# A minibinder against a DUF2188 domain-containing protein

An arginine on a target loop stood out in this site, surrounded by aromatic, acidic and polar side chains from two binder helices. The target was a DUF2188 domain-containing protein from Bacillales, and the binder a 94-residue minibinder, explored as a ranked series of variants. All structures and effects were computed, and none was confirmed by experiment.

Target sequence: MPWNNQDYPDSFKNLDDPVREKAIDIANALVRDGYEDSRAIPIALDRAREYVHGDDDGGRPVYEVREDGEEWVLRKKGSDRAILREDTKDDLLDKAKPRINDENGVLKIYKGDGELEDTLYEG

Starting binder: SKHAKMLKELINLASAVYDKIAAQIKKDFFENAPNLPSSDQGEAINIFYKINKEVDKEFDKYVEAFRAAFKALSNEQKDKVYKELSAFLLELLQ

Co-folded model of the target and the binder:
């Protein structure tokens, strides 16, 4: 039986409205694909939060390369933690590209002025 | 410099180990979350993400403390720490 905004899993009750709406969509899709409710609900909660806040790209993790002071830094979108730090952009990209590719991620590369320069592995 | 590059490599290795452990914990959490009552799962997930955010901050504090401690070492001590710690971190990544 498909969930909706008036009849959703109790575990969705404390979500912000846009997160809950997306969680309902994802949970219904998973159940249609054969997942039990008990498995679909936690997966839906995890994915809905990331989707609504723009932390992934179609279920693929998004990573960002930015200059931070005198270093270049790789971070996962939505996280403040630096995954890699290098002195130059080229050195950072040399390490980041194979790692992001192995994770089937999307890599957004920003210029020193903060403008988006390139997006790799988008599709 | 040679030792500045050693420090960056050590920090990058430590971050990679951290990422591996965090990924395994996330995997285990979401495999076991369905065992909770349905009404508790949303709260558990919110707490999990809140804890992860705080742990990321603590890891960053450790990295900065390590950076300062490494810079205070003699060159001979830096070489020894690099050799031993990089080997240990690489073993954890296997």
């Amino acid at each position: 039986m498909p969930w909706n905004n008036q009849d959703y899993p109790d575990s969705f009750k404390n979500l912000d409205d846009p997160v809950r709406e997306k969680a309902i969509d994802i949970a219904n899709a998973l159940v249609r694909d054969g997942y039990e409710d008990s498995r679909a609900i936690p997966i839906a909660l995890d994915r809905a939060r990331e989707y609504v806040h723009g932390d992934d790209d179609g279920g693929r993790p998004v990573y960002e390369v930015r200059e931070d002071g005198e270093e270049w830094v790789l971070r996962k979108k939505g996280s403040d933690r630096a995954i890699l730090r290098e002195d130059t952009k080229d050195d950072l990209l040399d390490k980041a590209k194979p790692r992001i590719n192995d994770e089937n991620g999307v890599l957004k590369i920003y210029k020193g002025d903060g403008e988006l320069e390139d997006t790799l592995y988008e599709g | 410099s040679k030792h500045a590059k050693m420090l960056k490599e050590l920090i990058n290795l430590a971050s990679a180990v951290y990422d591996k452990i965090a990924a395994q914990i996330k995997k285990d959490f979401f495999e076991n979350a369905p065992n909770l009552p349905s009404s508790d799962q949303g709260e558990a997930i919110n707490i999990f993400y809140k804890i992860n955010k705080e742990v990321d901050k603590e890891f960053d504090k450790y990295v900065e403390a390590f950076r300062a401690a490494f810079k205070a070492l003699s060159n001979e001590q830096k070489d020894k720490v690099y050799k031993e710690l990089s080997a240990f971190l690489l073993e954890l990544l296997q």

That arginine was target R81. To one side lay a strand carrying target I83 to E86, and to the other a helix presenting P42, L45, D46 and R49.

## The acidic patch beside the strand

The first design made the swap K8R in binder helix 1, and computed binding went up. The lysine had formed salt bridges with target E71 and D87. Arginine kept these and also lay against R85 and E86, so its broad guanidinium group may have covered the patch more fully. This design became the running best.

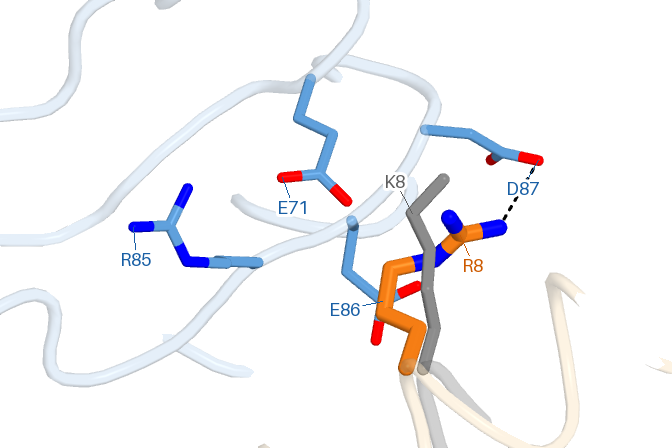
K8R, with the old side chain in gray, the new one in orange, and target E71, R85, E86 and D87 in blue. Here and below, any dashes link polar atoms that lie close in one sampled model; the text goes by what most predictions agree on, which may be fewer bonds.

With R8A, computed binding fell steeply. Alanine had neither the charge nor the reach to pair with target E71 and D87, and the binder could no longer be placed reliably. A long, positive side chain appeared necessary here, and binder R8 stayed.

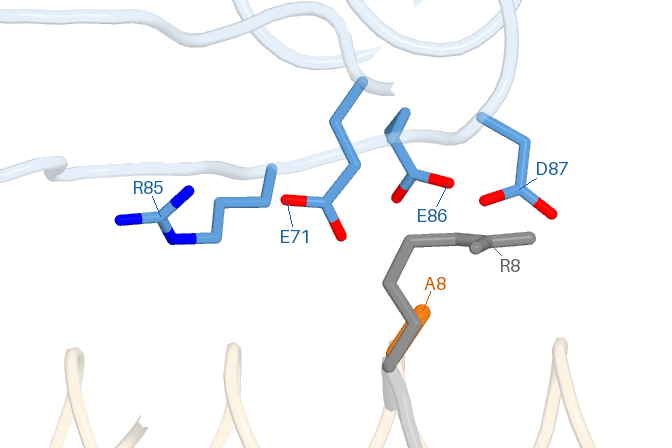
R8A beside target E71, R85, E86 and D87.

## Along binder helix 1

The swap D28E left computed binding about level. Neither acid made lasting contact with the target, so the extra methylene had little to act on. The swap was not kept.

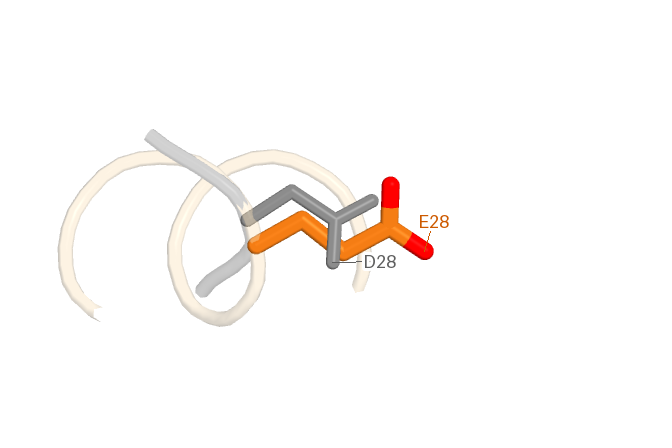
D28E, with no target residue near enough to draw.

Computed binding also held steady with F30K. The phenylalanine had rested on target P42 and D46, whereas lysine only grazed E50 and H53. The binder shifted, losing the salt bridge from its K26 to target D46 and gaining a hydrogen bond from its D56 to target S79. Either the changes offset each other or the ring contributed little. The running best retained F30.

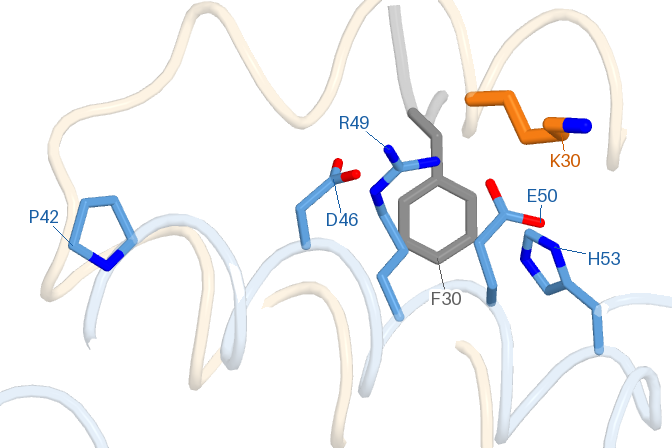
F30K near target P42, D46, R49, E50 and H53.

N12R sent computed binding far down. The asparagine had sat against target L84 and hydrogen-bonded to E86 and the backbone of R85. With arginine, no dependable complex was predicted. A short amide suits an exposed strand backbone, and the long, charged replacement probably could not reproduce that fit.

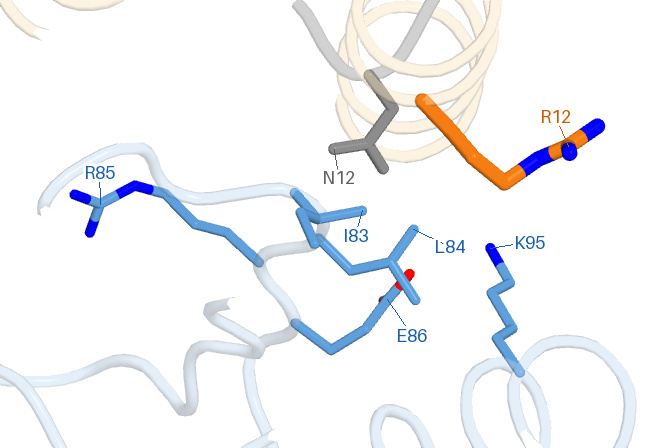
N12R among target I83, L84, R85, E86 and K95.

At the same position, N12W also brought a large drop in computed binding. Tryptophan offered more nonpolar surface to target L84, yet the binder's placement became uncertain. Its bulk and the loss of the amide were plausible causes, and binder N12 remained.

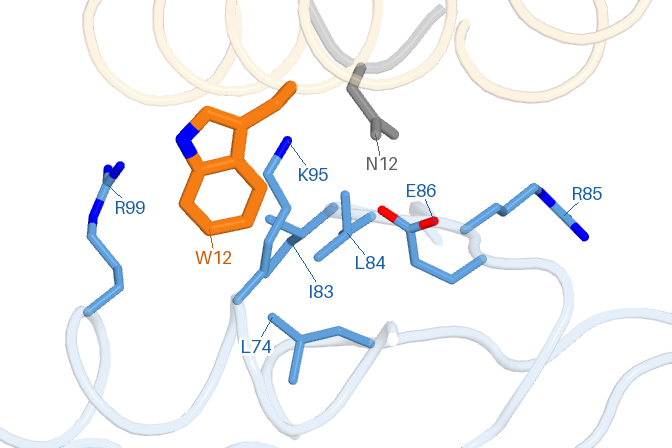
N12W with nearby target residues, including L84, R85, E86 and R99.

When the design carried D19R, computed binding went down sharply. The aspartate had formed salt bridges with target R81 and R99. Reversing its charge presumably turned attraction into repulsion, and no trustworthy arrangement of the two proteins emerged. The swap was discarded.

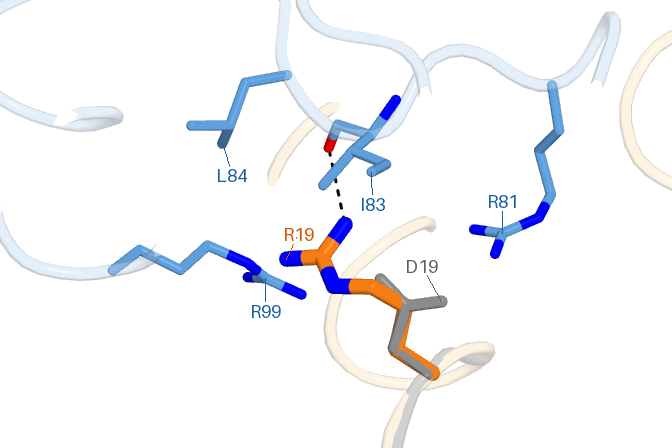
D19R facing target R81, I83, L84 and R99.

## Binder helix 3 and the target's arginine loop

A87K, in binder helix 3, made no appreciable difference to computed binding. Neither alanine nor lysine engaged the target steadily. A hydrogen bond from binder N46 to target R49 disappeared elsewhere at no evident cost, and the running best stood.

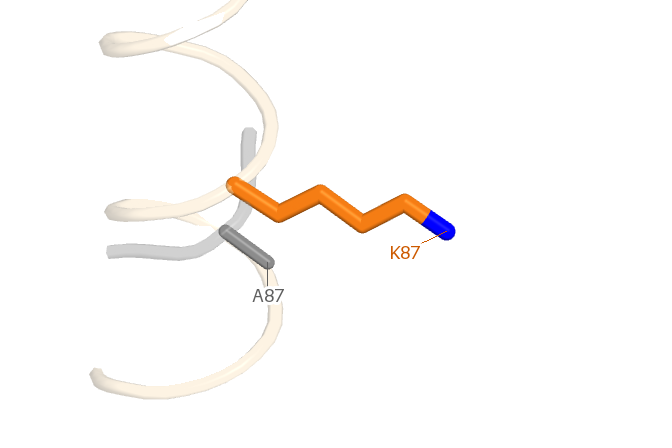
A87K, with no target residue within drawing range.

D60H, in binder helix 2, raised computed binding. The aspartate had simply leaned on target R81, while histidine touched both D80 and R81 and hydrogen-bonded to the D80 backbone. Other gains included a salt bridge from binder E64 to target R85 and a hydrogen bond from binder D56 to target S79. The ring may have fitted the loop better while removing a negative charge near target D80. The running best now carried K8R and D60H.

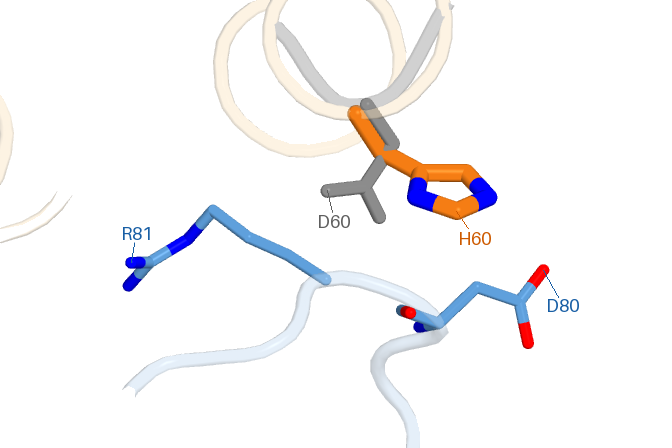
D60H beside target D80 and R81, with the old binder laid onto the new pose.

## The strand edge and the helical flank

Back in helix 1, computed binding went up with I11S. Isoleucine had made no stable target contact, and serine merely brushed target R85, too little to explain the result. However, binder S15 now nestled against target I83, and binder R67 lay against target R85 and formed a salt bridge with E71. The smaller residue may have let the surrounding surfaces settle together. The swap joined the running best.

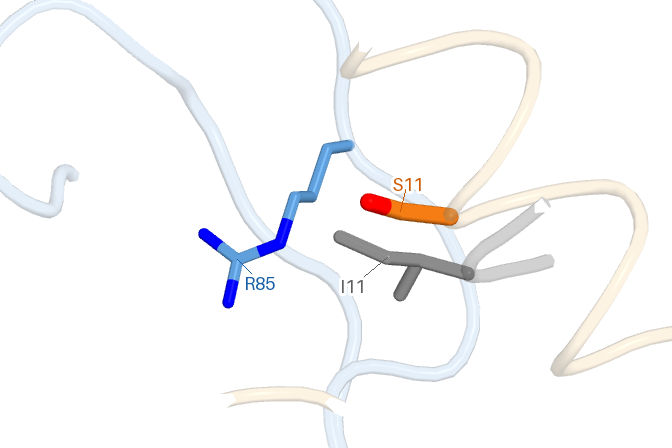
I11S next to target R85.

S39K, in helix 2, left computed binding essentially where it was. This position hydrogen-bonded to target N14 through its own backbone, which lysine could do as well as serine. The swap was not carried forward.

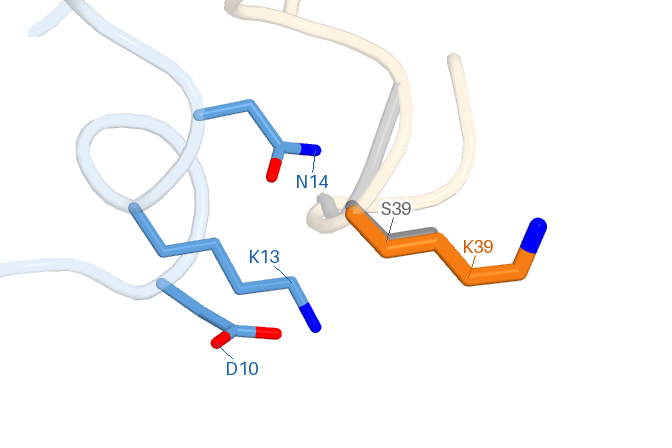
S39K near target D10, K13 and N14.

The design with N12Y lowered computed binding. Tyrosine still touched target L84 but gave up the hydrogen bond to the R85 backbone, and binder S15 lost its bond to the backbone of target I83. As with arginine and tryptophan, a larger side chain seemed to disturb the polar fit along the strand. Asparagine stayed.

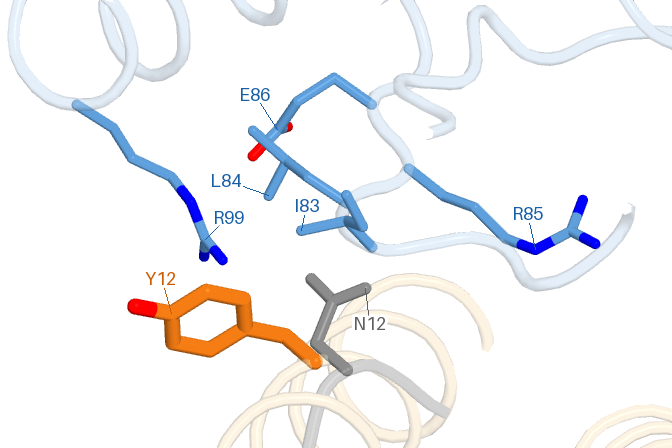
N12Y among target I83, L84, R85, E86 and R99.

Computed binding scarcely moved with F30W. In the running best, phenylalanine covered target P42, L45 and D46, while tryptophan met only P42 and D46. Together with the lysine variant, this suggested a tolerant position, and binder F30 was retained.

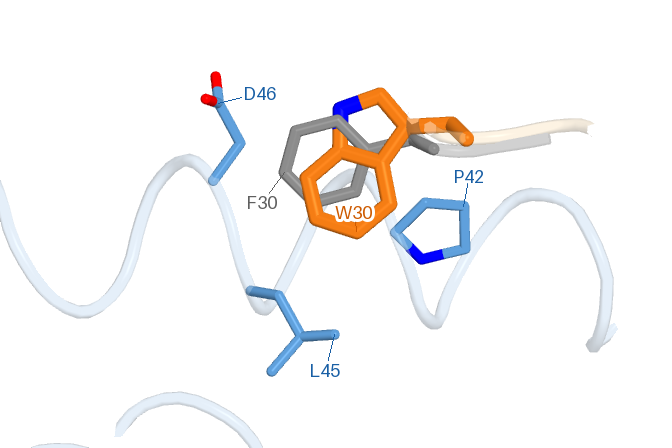
F30W against target P42, L45 and D46.

## The charged pairs of the loop and strand

Lengthening a helix 2 acid through D56E had little effect on computed binding. Glutamate preserved the hydrogen bond to target S79 and both the close contact and the salt bridge with R81. Either length apparently fitted, and the running best was unchanged.

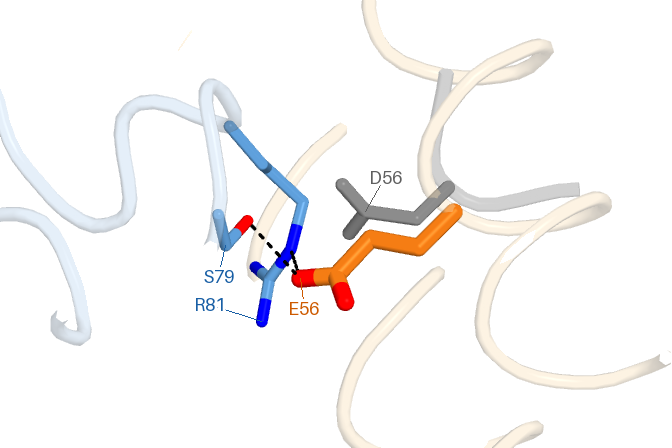
D56E beside target S79 and R81.

R8K restored the starting lysine, and computed binding stayed about the same. Like arginine, lysine now lay along target R85, E86 and D87, though its salt bridges went to E86 and D87 instead of E71 and D87. Arginine's earlier advantage thus seemed to depend on the rest of the binder, which had since acquired H60 and S11. The running best kept R8.

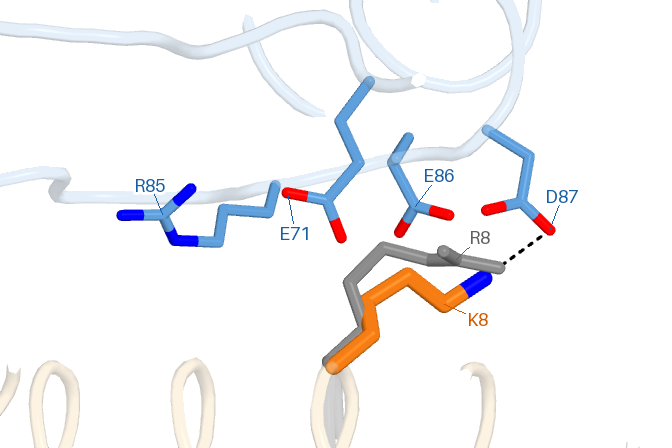
R8K with target E71, R85, E86 and D87.

With D56I, computed binding again held level. Isoleucine gave up the hydrogen bond to target S79 and the salt bridge with R81 but still pressed against that arginine. Since aspartate, glutamate and isoleucine fared alike, contact may have mattered more here than charge. The swap was not adopted.

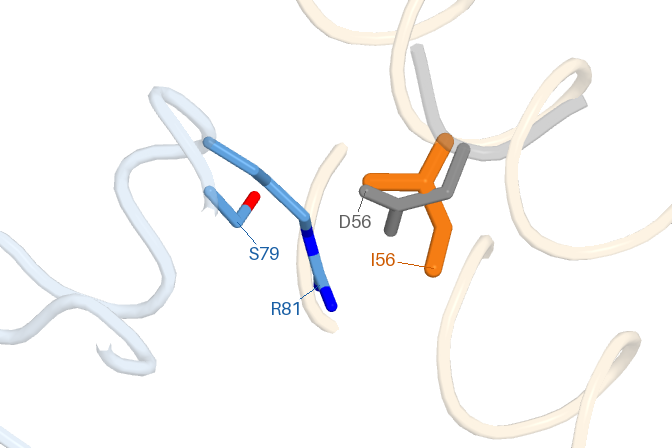
D56I next to target S79 and R81.

## Around the rim

N46S, in helix 2, produced no clear change in computed binding. The serine hydrogen-bonded to target R49 just as the asparagine had, so either small polar group seemed adequate. Binder N46 remained.

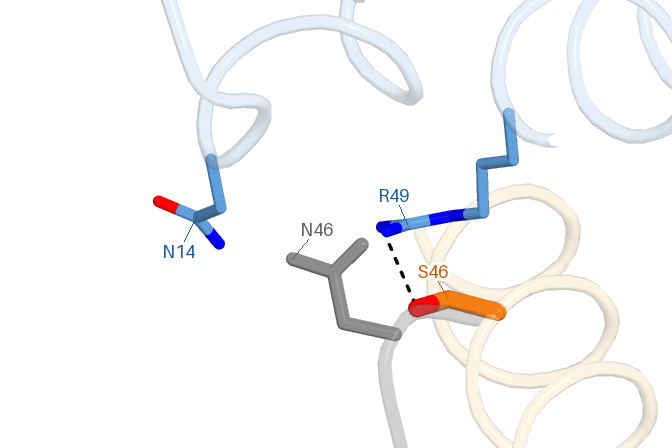
N46S near target N14 and R49.

Computed binding was similarly flat with M6Q in helix 1. Neither residue had a persistent partner on the target. Contacts rearranged around binder P34, S38 and I45 without net benefit, and the methionine was kept.

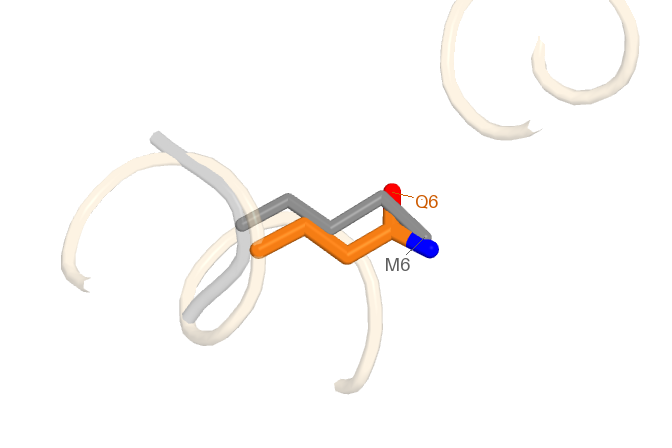
M6Q, with no target residue close enough to show.

Shortening a helix 2 acid with E64D left computed binding roughly unchanged. Glutamate had formed a salt bridge with target R85, which aspartate hardly reached. That bridge therefore seemed dispensable, and unlikely to explain the D60H gain by itself. The running best kept E64.

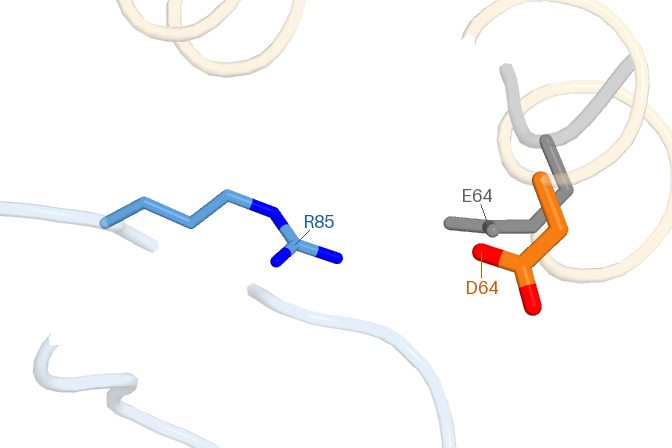
E64D beside target R85.

## The whole interface

The best design overall combined K8R, I11S and D60H. Its computed binding was far above that of the start, and its interface was predicted with confidence.

Final binder: SKHAKMLRELSNLASAVYDKIAAQIKKDFFENAPNLPSSDQGEAINIFYKINKEVDKEFHKYVEAFRAAFKALSNEQKDKVYKELSAFLLELLQ

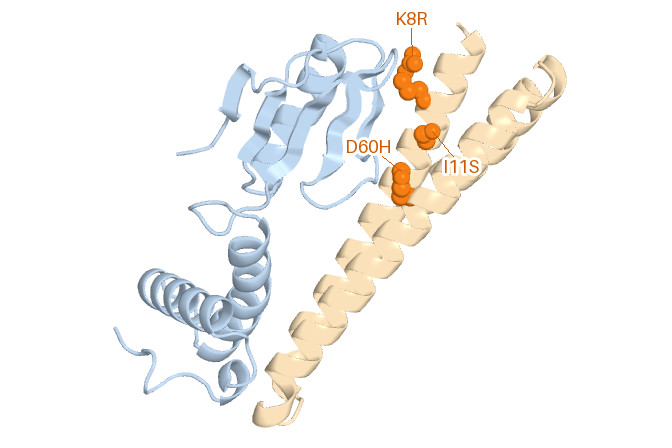
The final complex, with the target in pale blue, the binder in pale orange, and side chains that differ from the start as orange spheres.

The predictions favored a binder whose first helix matched the target's charges and exposed backbone. Binder position 8 needed a long, positive side chain near target D87 and its acidic neighbors. Position 12 did best with a compact asparagine bonded to the target R85 backbone, and position 19 with an acid between target R81 and R99. A small serine at binder position 11 and a histidine at 60, against target D80 and R81, improved the modelled fit.

Binder S15, Y18 and F59 also surrounded target R81 but were never varied, while binder positions 30, 39, 46, 56 and 64 tolerated the swaps tried. The changes to avoid, by these predictions, were trimming position 8 to alanine, putting a bulky side chain at 12, and placing a positive charge at 19.